Side-chain requirements of a nanobody interface with a DUF721 protein

The target was a DUF721 domain-containing protein from Burkholderiales, possibly a single domain of it: MSEGLARLGWLLQESNRRLALVSPCLPGALKRFVQAGTLDEDGWTLLASNAAVAAKLRQLHPRLEQMLVEAGLQPSRVRIKVLSPRA

The starting binder was a nanobody of 116 residues: EVQLVESGGGLVQAGGSLRLFCAASGFTLSDYWAAWLRQAPGKRREWVALIWPGGETNYADSVKDRFTISRDNAKNTVSLQMNSLKPEDTAIYFCARGRGVSDILWGQGTQVTVSS

The two are predicted to dock like this:
């Protein structure tokens, strides 16, 4: 019945774990412009501060997914989304 | 000063609706995930809803389709629309925000009481 904090903790921990695992393939300056996002049955969202960061992440996308697969994580799909377009 | 302040709690009849608000000061709330949690008397605190910086949401199974979390960036607030309320929704509701698993800030809570 009361699984509440464990479920939130799991979502946050698993999302952050994925960010930590893919961090080595990110240029160091890029790290402050990405954040972990939601994790669901279909994949994990990696959030980019702007379109330029998202474009760089999309160039890395096959490697990002490969790193999750190599770590044995499921789901291993990565969705790249831009945090907030201006206006 | 960095804080979250909840409001909008109160007494409501079963089947009714209530909207809670969480106002952030001292930081930009949309840079963080925000969540609602609740604690009924004698029970452990449980998660209710989560909104990520990008606007995607997650809900506990017990409130899915009845509760909606949303964010108003202009007002620097997160809200929880609660519909079809049941007596078992009675609790103190807390707002929280964080980044990853750290930098977590909690509000002091607002009481919601659902009478039958």
């Amino acid at each position: 019945m009361s699984e509440g904090l464990a479920r939130l903790g799991w979502l946050l921990q698993e999302s952050n774990r994925r960010l930590a695992l893919v961090s080595p393939c990110l240029p160091g300056a890029l790290k402050r412009f990405v954040q972990a996002g939601t994790l669901d049955e279909d994949g994990w969202t990696l959030l980019a501060s702007n379109a330029a960061v998202a474009a760089k992440l999309r160039q890395l996308h096959p490697r990002l997914e490969q790193m999750l697969v190599e770590a044995g994580l499921q789901p291993s799909r990565v969705r790249i989304k831009v945090l907030s377009p201006r206006a | 000063e960095v804080q979250l302040v909840e409001s909008g709690g109160g007494l409501v009849q079963a089947g009714g609706s209530l909207r809670l608000f969480c106002a952030a000061s001292g930081f930009t709330l949309s840079d963080y995930w925000a969540a609602w949690l609740r604690q009924a008397p004698g029970k452990r605190r449980e998660w209710v809803a989560l909104i990520w910086p990008g606007g995607e949401t997650n809900y506990a199974d017990s409130v899915k389709d009845r509760f909606t979390i949303s964010r108003d960036n202009a007002k620097n607030t997160v809200s929880l629309q609660m519909n079809s309320l049941k007596p078992e929704d009675t609790a103190i509701y807390f707002c929280a925000r964080g980044r990853g698993v750290s930098d977590i800030l909690w509000g002091q809570g607002t009481q919601v009481t659902v009478s039958s």

Residues were numbered sequentially along each chain, not by an antibody scheme. The site spanned a leucine-rich helix of the target and a neighbouring group of strands. On the helix, the binder's framework residues Leu37, Trp47 and Leu50 covered target Leu5, Leu8 and Leu11, while Trp33 of CDR1 and Val101 of CDR3 met Leu12. CDR2 faced the strands, around target Thr38, Thr45, Leu47 and Lys81, and its Trp52 reached both surfaces. Every structure and outcome described here was computed, and no binding was measured.

The first mutant, Pro53Val/Asn58Asp/Gly100Lys, gave a large predicted loss against the starting design. In CDR2, Pro53 had rested on target Leu47, and Asn58 had lain against Leu11 while hydrogen bonding to Thr38. The mutations removed a backbone constraint and put charges at position 58 and in CDR3, near target Leu12 and Asn16. The mutant could not be placed reliably, so its contacts were unknown.

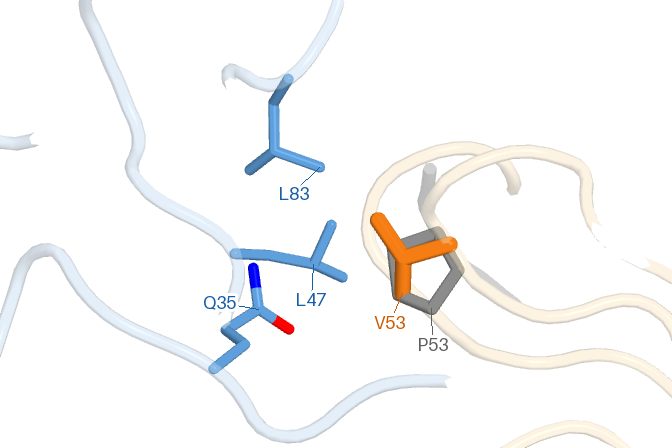
Pro53Val near target Gln35, Leu47 and Leu83, with the old side chain gray, the new one orange and target residues blue. In every panel, a dashed line is a polar contact in that particular model; the text counts only contacts that most of the models share.

Pro53Thr/Asn58Phe/Val101Leu was also expected to hurt badly, and its binding mode was unresolved. Phenylalanine could not supply the hydrogen bond from binder Asn58 to Thr38, and threonine lacked the ring that had met target Leu47. Either seemed a more drastic change than lengthening Val101, which had touched target Leu12 and Gln13.

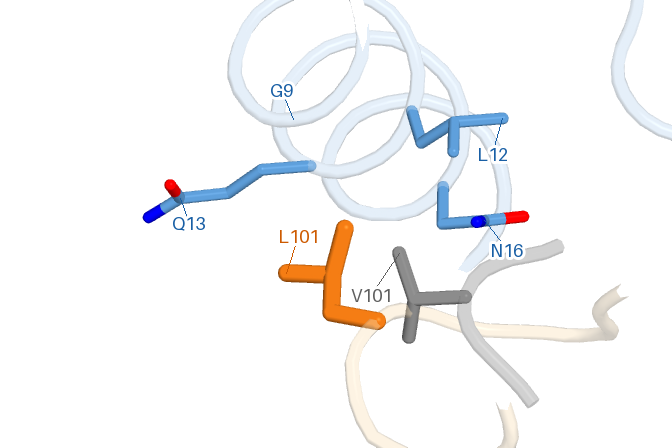
Val101Leu beside target Gly9, Leu12, Gln13 and Asn16.

For Asp31Lys/Trp33Leu/Pro53Ala, the predicted effect was strongly negative. These mutations reversed a charge at the edge of CDR1 near target Gln35, shrank the side chain covering Leu12 and again removed the proline. No dependable complex emerged. Loss of Pro53 was common to the mutants so far, suggesting that its rigidity or its fit against Leu47 mattered.

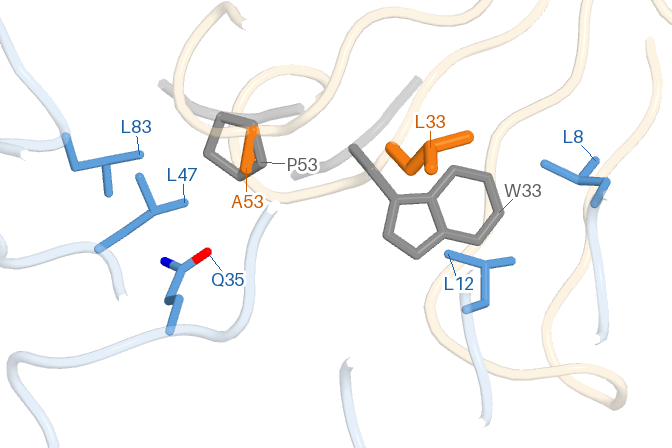
Pro53Ala and Trp33Leu with target Leu8, Leu12, Gln35, Leu47 and Leu83.

Glu56Gly/Gly100Asn/Val101Leu produced a predicted gain and became the running best. Binder Glu56 had lain on Thr38, hydrogen bonded to Thr45 and formed a salt bridge with Lys81, whereas glycine only grazed Thr38. In CDR3, Asn100 made a new hydrogen bond to target Asn16, and Leu101 kept the contact with Leu12 but not Gln13. Binder Trp52 and Asn58 both lost their hydrogen bonds to Thr38, and Asn58 bonded instead to the backbone of target Leu39. The new bonds may have outweighed an exposed salt bridge, since such pairs often contribute little in water, but no single mutation could be credited.

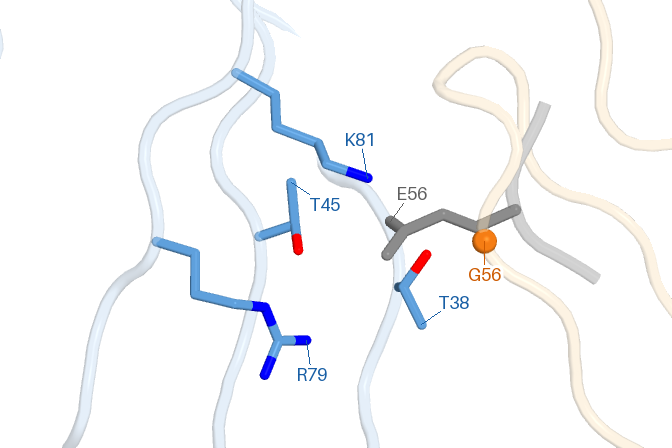
Glu56Gly facing target Thr38, Thr45, Arg79 and Lys81.

The modelled interaction became weaker with Trp33Pro/Gly56Asn/Leu101Ile. Pro33 still touched target Leu12, Asn56 lay on Thr38 and hydrogen bonded to Lys81, and Ile101 moved from Leu12 to Leu8 and Gly9. Binder Asn100 no longer lay against Asn16, although the backbone of Arg99 bonded to it. Thinner coverage of Leu12 was a plausible cause.

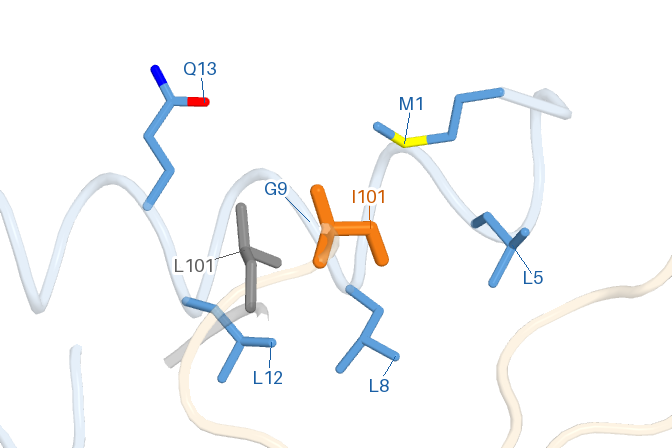
Leu101Ile among target Met1, Leu5, Leu8, Gly9, Leu12 and Gln13.

Trp52Ser/Gly54Met/Leu101Tyr was computed to be highly unfavorable. Binder Trp52 had stretched from Leu11, Leu12 and Ser15 on the helix to Gly37 and Thr38 on the strand, a gap that serine could not fill. Larger residues also arrived at position 54, near target Leu47, and at position 101, on Leu12. The mutant's position on the target was uncertain.

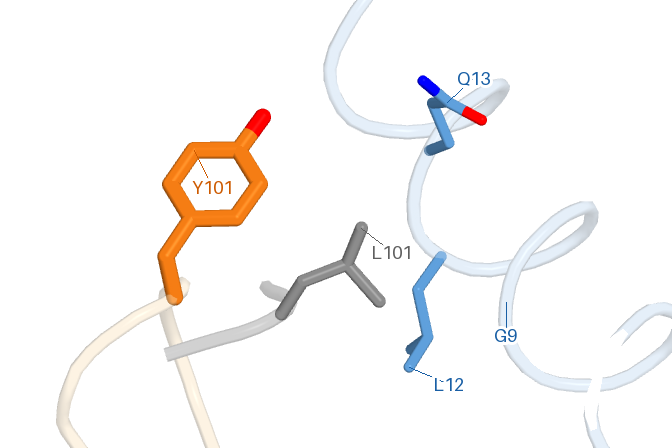
Leu101Tyr, superposed on the earlier design's pose, with target Gly9, Leu12 and Gln13.

A similarly large predicted loss followed Asp31Trp/Trp52Asn/Gly54Tyr, again without a trustworthy structure. Binder Asp31 had formed a salt bridge with target Arg86 in the running best, which tryptophan could not do. As before, the bridging ring at position 52 was exchanged for a small polar group, and a bulky residue at 54 may have crowded the strands.

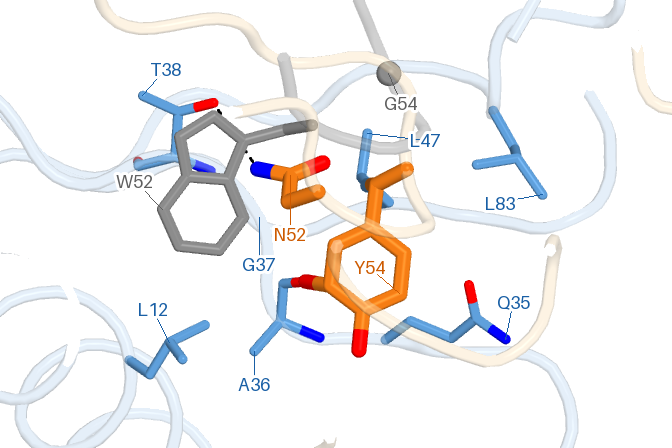
Trp52Asn and Gly54Tyr with target Leu12, Gln35, Ala36, Gly37, Thr38, Leu47 and Leu83.

Gly54Ser/Thr57Gln/Asn100Pro was expected to hurt considerably. The two CDR2 positions had made only marginal contact, Gly54 near target Leu47, Lys81 and Leu83, and Thr57 near Thr38. Proline removed the amide that had bonded to target Asn16 and may have distorted CDR3, but the complex was too uncertain to show this.

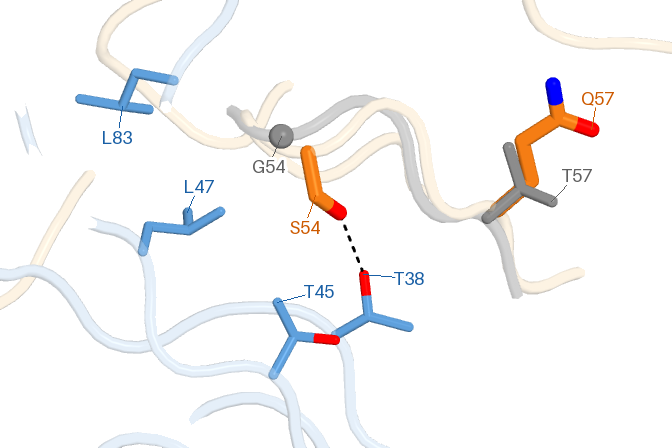
Gly54Ser and Thr57Gln near target Thr38, Thr45, Leu47 and Leu83.

With Asp31Glu/Asn58Tyr/Asn100Leu, the predicted effect was sharply negative and no clear docking was found. Glutamate preserved the charge that had paired with target Arg86. The other mutations removed the binder amides bonded to the Leu39 backbone and to Asn16, and larger, less polar groups probably suited those partners poorly.

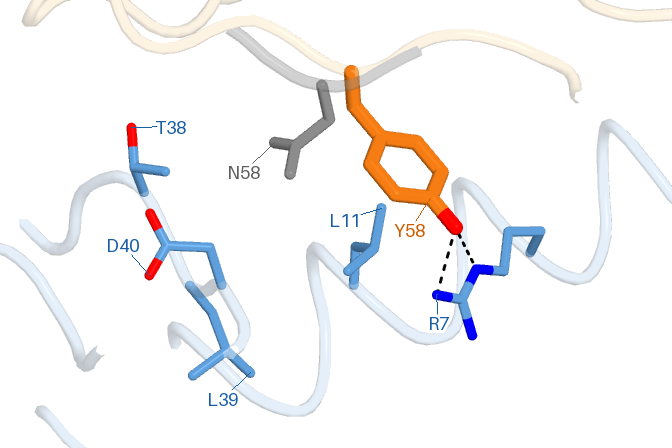
Asn58Tyr beside target Arg7, Leu11, Thr38, Leu39 and Asp40.

Gly56Asp/Asn58Thr/Leu101Ile made the modelled interaction much weaker. Binder Asp56 restored a salt bridge with Lys81 and hydrogen bonded to Thr38, while Ile101 touched Leu12 and Gln13. However, the shorter Thr58 lost the bond to the Leu39 backbone and scarcely reached Leu11, and binder Asn100 lost its bond to Asn16. Pairing with Lys81 apparently did not compensate.

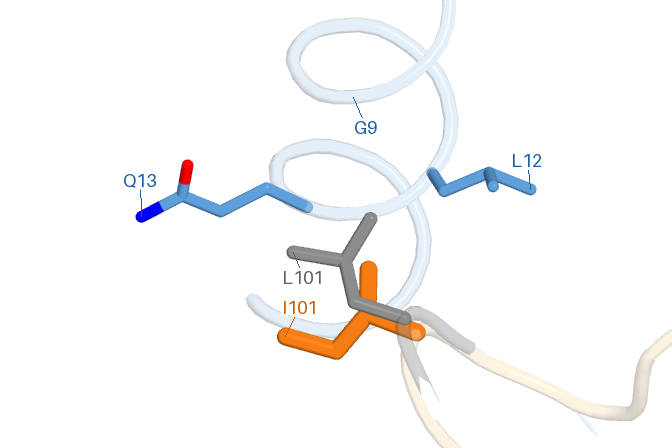
Leu101Ile next to target Gly9, Leu12 and Gln13.

Asp31Tyr/Trp33Tyr/Asn58Leu brought another large predicted loss, with no settled placement. It removed the acid facing target Arg86 and reduced the ring over Leu12. Leucine at position 58 was close to asparagine in shape and could in principle have touched Leu11, but it had no side-chain donor or acceptor for the Leu39 backbone.

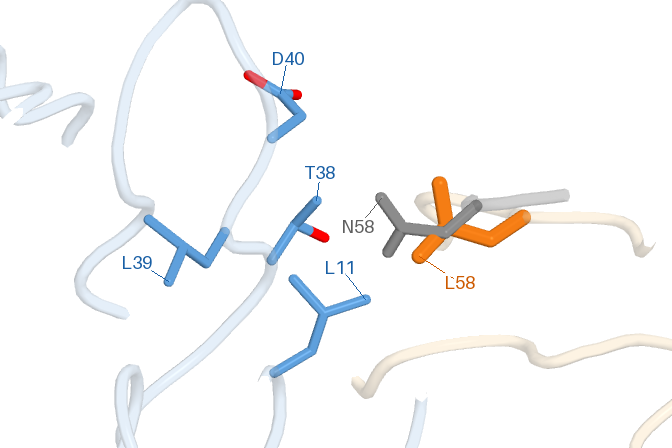
Asn58Leu with target Leu11, Thr38, Leu39 and Asp40.

Trp33Phe/Gly54Ser/Leu101Ala was computed to be very unfavorable and could not be docked with confidence. Binder Trp33 and Leu101 had both covered target Leu12, and shrinking them together may have left it exposed. Serine at position 54 had now appeared in two poor mutants, so it could not be excluded as a cause.

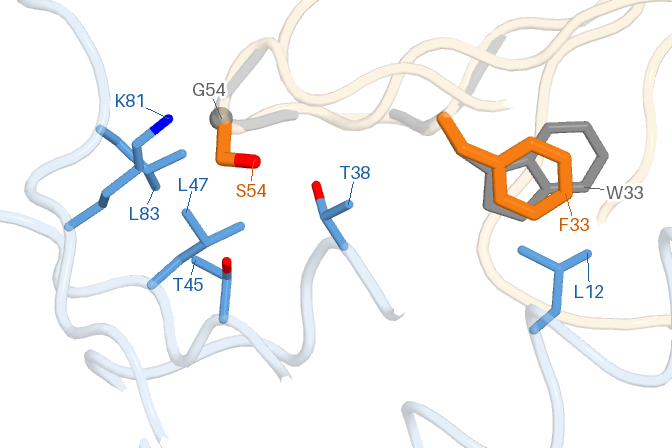
Gly54Ser and Trp33Phe, superposed on the earlier design's pose, with target Leu12, Thr38, Thr45, Leu47, Lys81 and Leu83.

Asp31Gly/Gly54Asp/Leu101Pro was expected to help, and it replaced the running best. Where Gly54 had hardly reached the target, Asp54 lay against Thr38, Thr45 and Leu47, hydrogen bonding to both threonines and to the Thr38 backbone. A short carboxylate is well suited to accepting bonds from clustered hydroxyl and backbone NH groups. The backbone of binder Gly56 also bonded to Thr38, and position 31 traded its salt bridge with Arg86 for a backbone bond to Gln35. CDR3 largely withdrew, as Pro101 left Leu12 and Asn100 left Asn16. The network around Asp54 was therefore the likeliest source of the gain, although it was not tested alone.

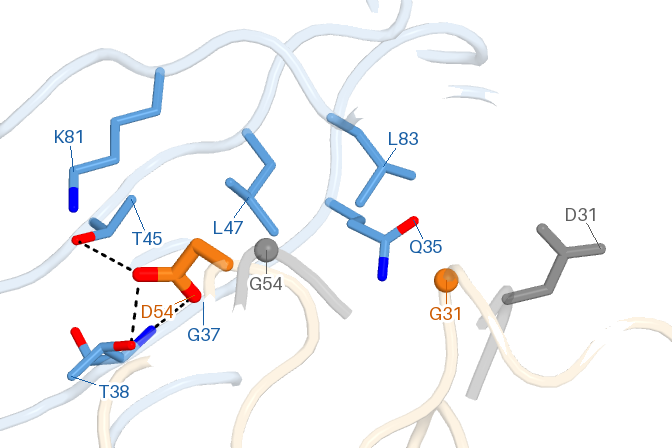
Gly54Asp and Asp31Gly with target Gln35, Gly37, Thr38, Thr45, Leu47, Lys81 and Leu83.

Against this design, the predicted effect of Ala35Phe/Asp54Asn/Pro101Phe was strongly negative, and the binding mode was undetermined. Asparagine kept the size of Asp54 but lost its charge and swapped an acceptor for a donor, perhaps upsetting the bonds to target Thr38 and Thr45. Large rings in place of Ala35 and Pro101, which had only skimmed target Leu8 and Asn16 respectively, could equally have been responsible.

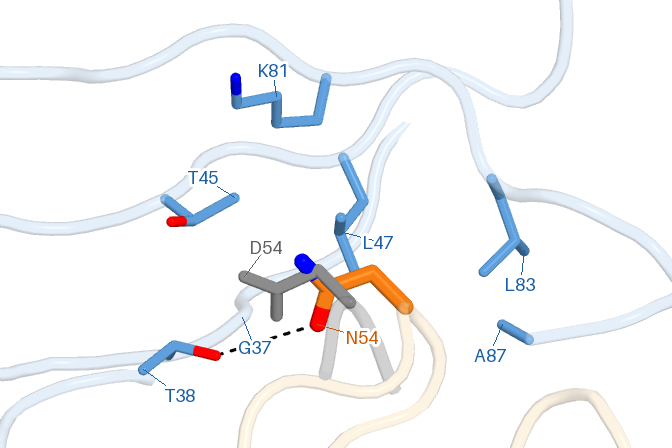
Asp54Asn near target Gly37, Thr38, Thr45, Leu47, Lys81, Leu83 and Ala87.

Gly31Asp/Trp52Tyr/Asn58Gln was expected to hurt severely. Binder Asp31 retained the backbone bond to Gln35, and Gln58 retained the contacts with Leu11 and the Leu39 backbone. Tyr52, by contrast, stayed on target Gly37 and Thr38 but lost Leu11, Leu12 and Ser15. Despite new contacts from binder Ala35 and Leu37 to target Leu8, this pointed to a need for the full indole to span strand and helix.

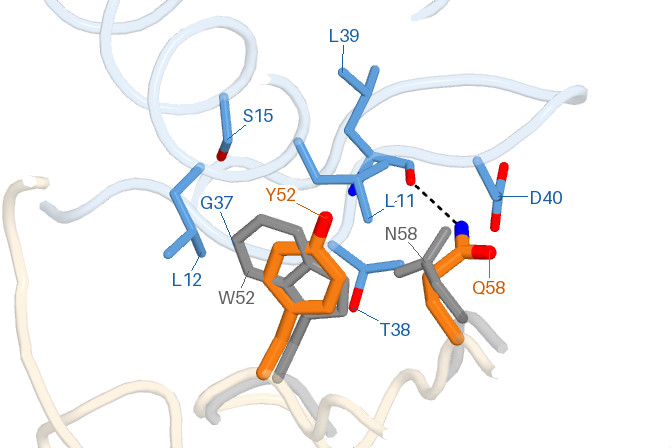
Trp52Tyr and Asn58Gln with target Leu11, Leu12, Ser15, Gly37, Thr38, Leu39 and Asp40.

The modelled interaction was also far weaker for Gly31Asp/Trp33Phe/Gly56Asp. Position 31 kept its bond to target Gln35 and Phe33 still met Leu12, but Asp56 lost the backbone bond to Thr38 and only brushed Lys81. The binder shifted, with Pro53 reaching target Leu83 while Leu37 left Leu5 and both Trp47 and Leu50 left Leu11. Altering the glycine or the tryptophan may thus have pulled the framework partly off the helix.

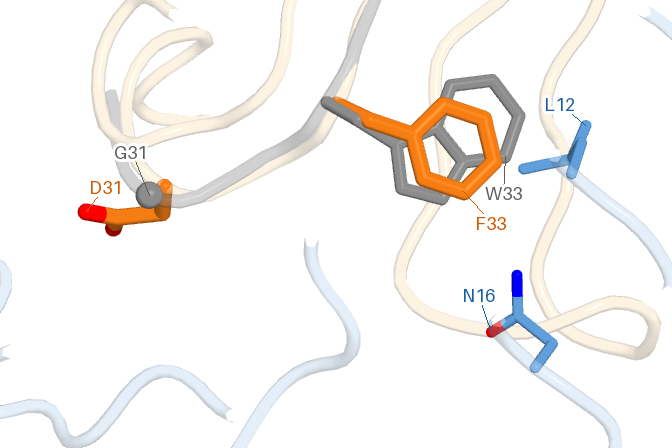
Gly31Asp and Trp33Phe with target Leu12 and Asn16, the old binder superposed on the new pose.

Asp54Gly/Asn100Gly/Pro101Ser resulted in a large predicted loss. Gly54 made no hydrogen bonds to target Thr38 or Thr45, and the backbone bond from binder Gly56 to Thr38 disappeared too. The CDR3 positions had little contact either before or after, so the result supported the inferred importance of Asp54.

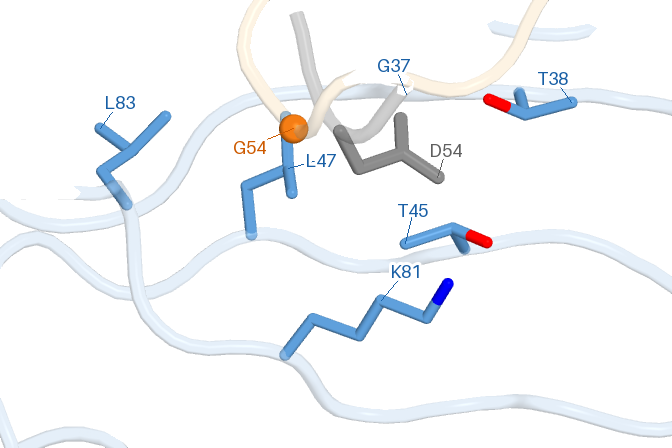
Asp54Gly facing target Gly37, Thr38, Thr45, Leu47, Lys81 and Leu83.

The best design overall was thus Asp31Gly/Gly54Asp/Glu56Gly/Gly100Asn/Val101Pro, which had a confidently modelled interface and a large predicted gain over the start: EVQLVESGGGLVQAGGSLRLFCAASGFTLSGYWAAWLRQAPGKRREWVALIWPDGGTNYADSVKDRFTISRDNAKNTVSLQMNSLKPEDTAIYFCARGRNPSDILWGQGTQVTVSS

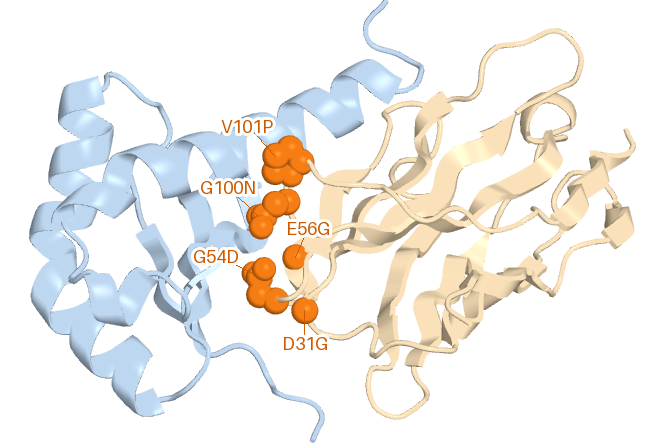
The final complex, with the target pale blue, the binder pale orange and side chains differing from the start as orange spheres.

Taken together, the predictions favored a binder with hydrophobic cover for the target's helix and short polar groups for its strands. Binder Leu37, Trp47, Leu50 and Trp33 covered target Leu5, Leu8, Leu11 and Leu12, with a salt bridge from binder Asp61 to Arg7 alongside. Position 52 was best served by tryptophan spanning helix and strand, and position 53 by proline against Leu47. The favored polar contacts came from aspartate at 54 to Thr38 and Thr45, the backbone of glycine at 56 to Thr38, and asparagine at 58 to the Leu39 backbone. Position 31 reached Gln35 through its backbone, and close contact from CDR3 appeared dispensable once Asp54 was present.

Because mutations always came in groups, each preference remained an inference. The predictions argued against smaller residues at 33 or 52, replacement of Pro53 or Asn58, bulky or neutral residues at 54, and a side chain added at 56 to reach target Lys81.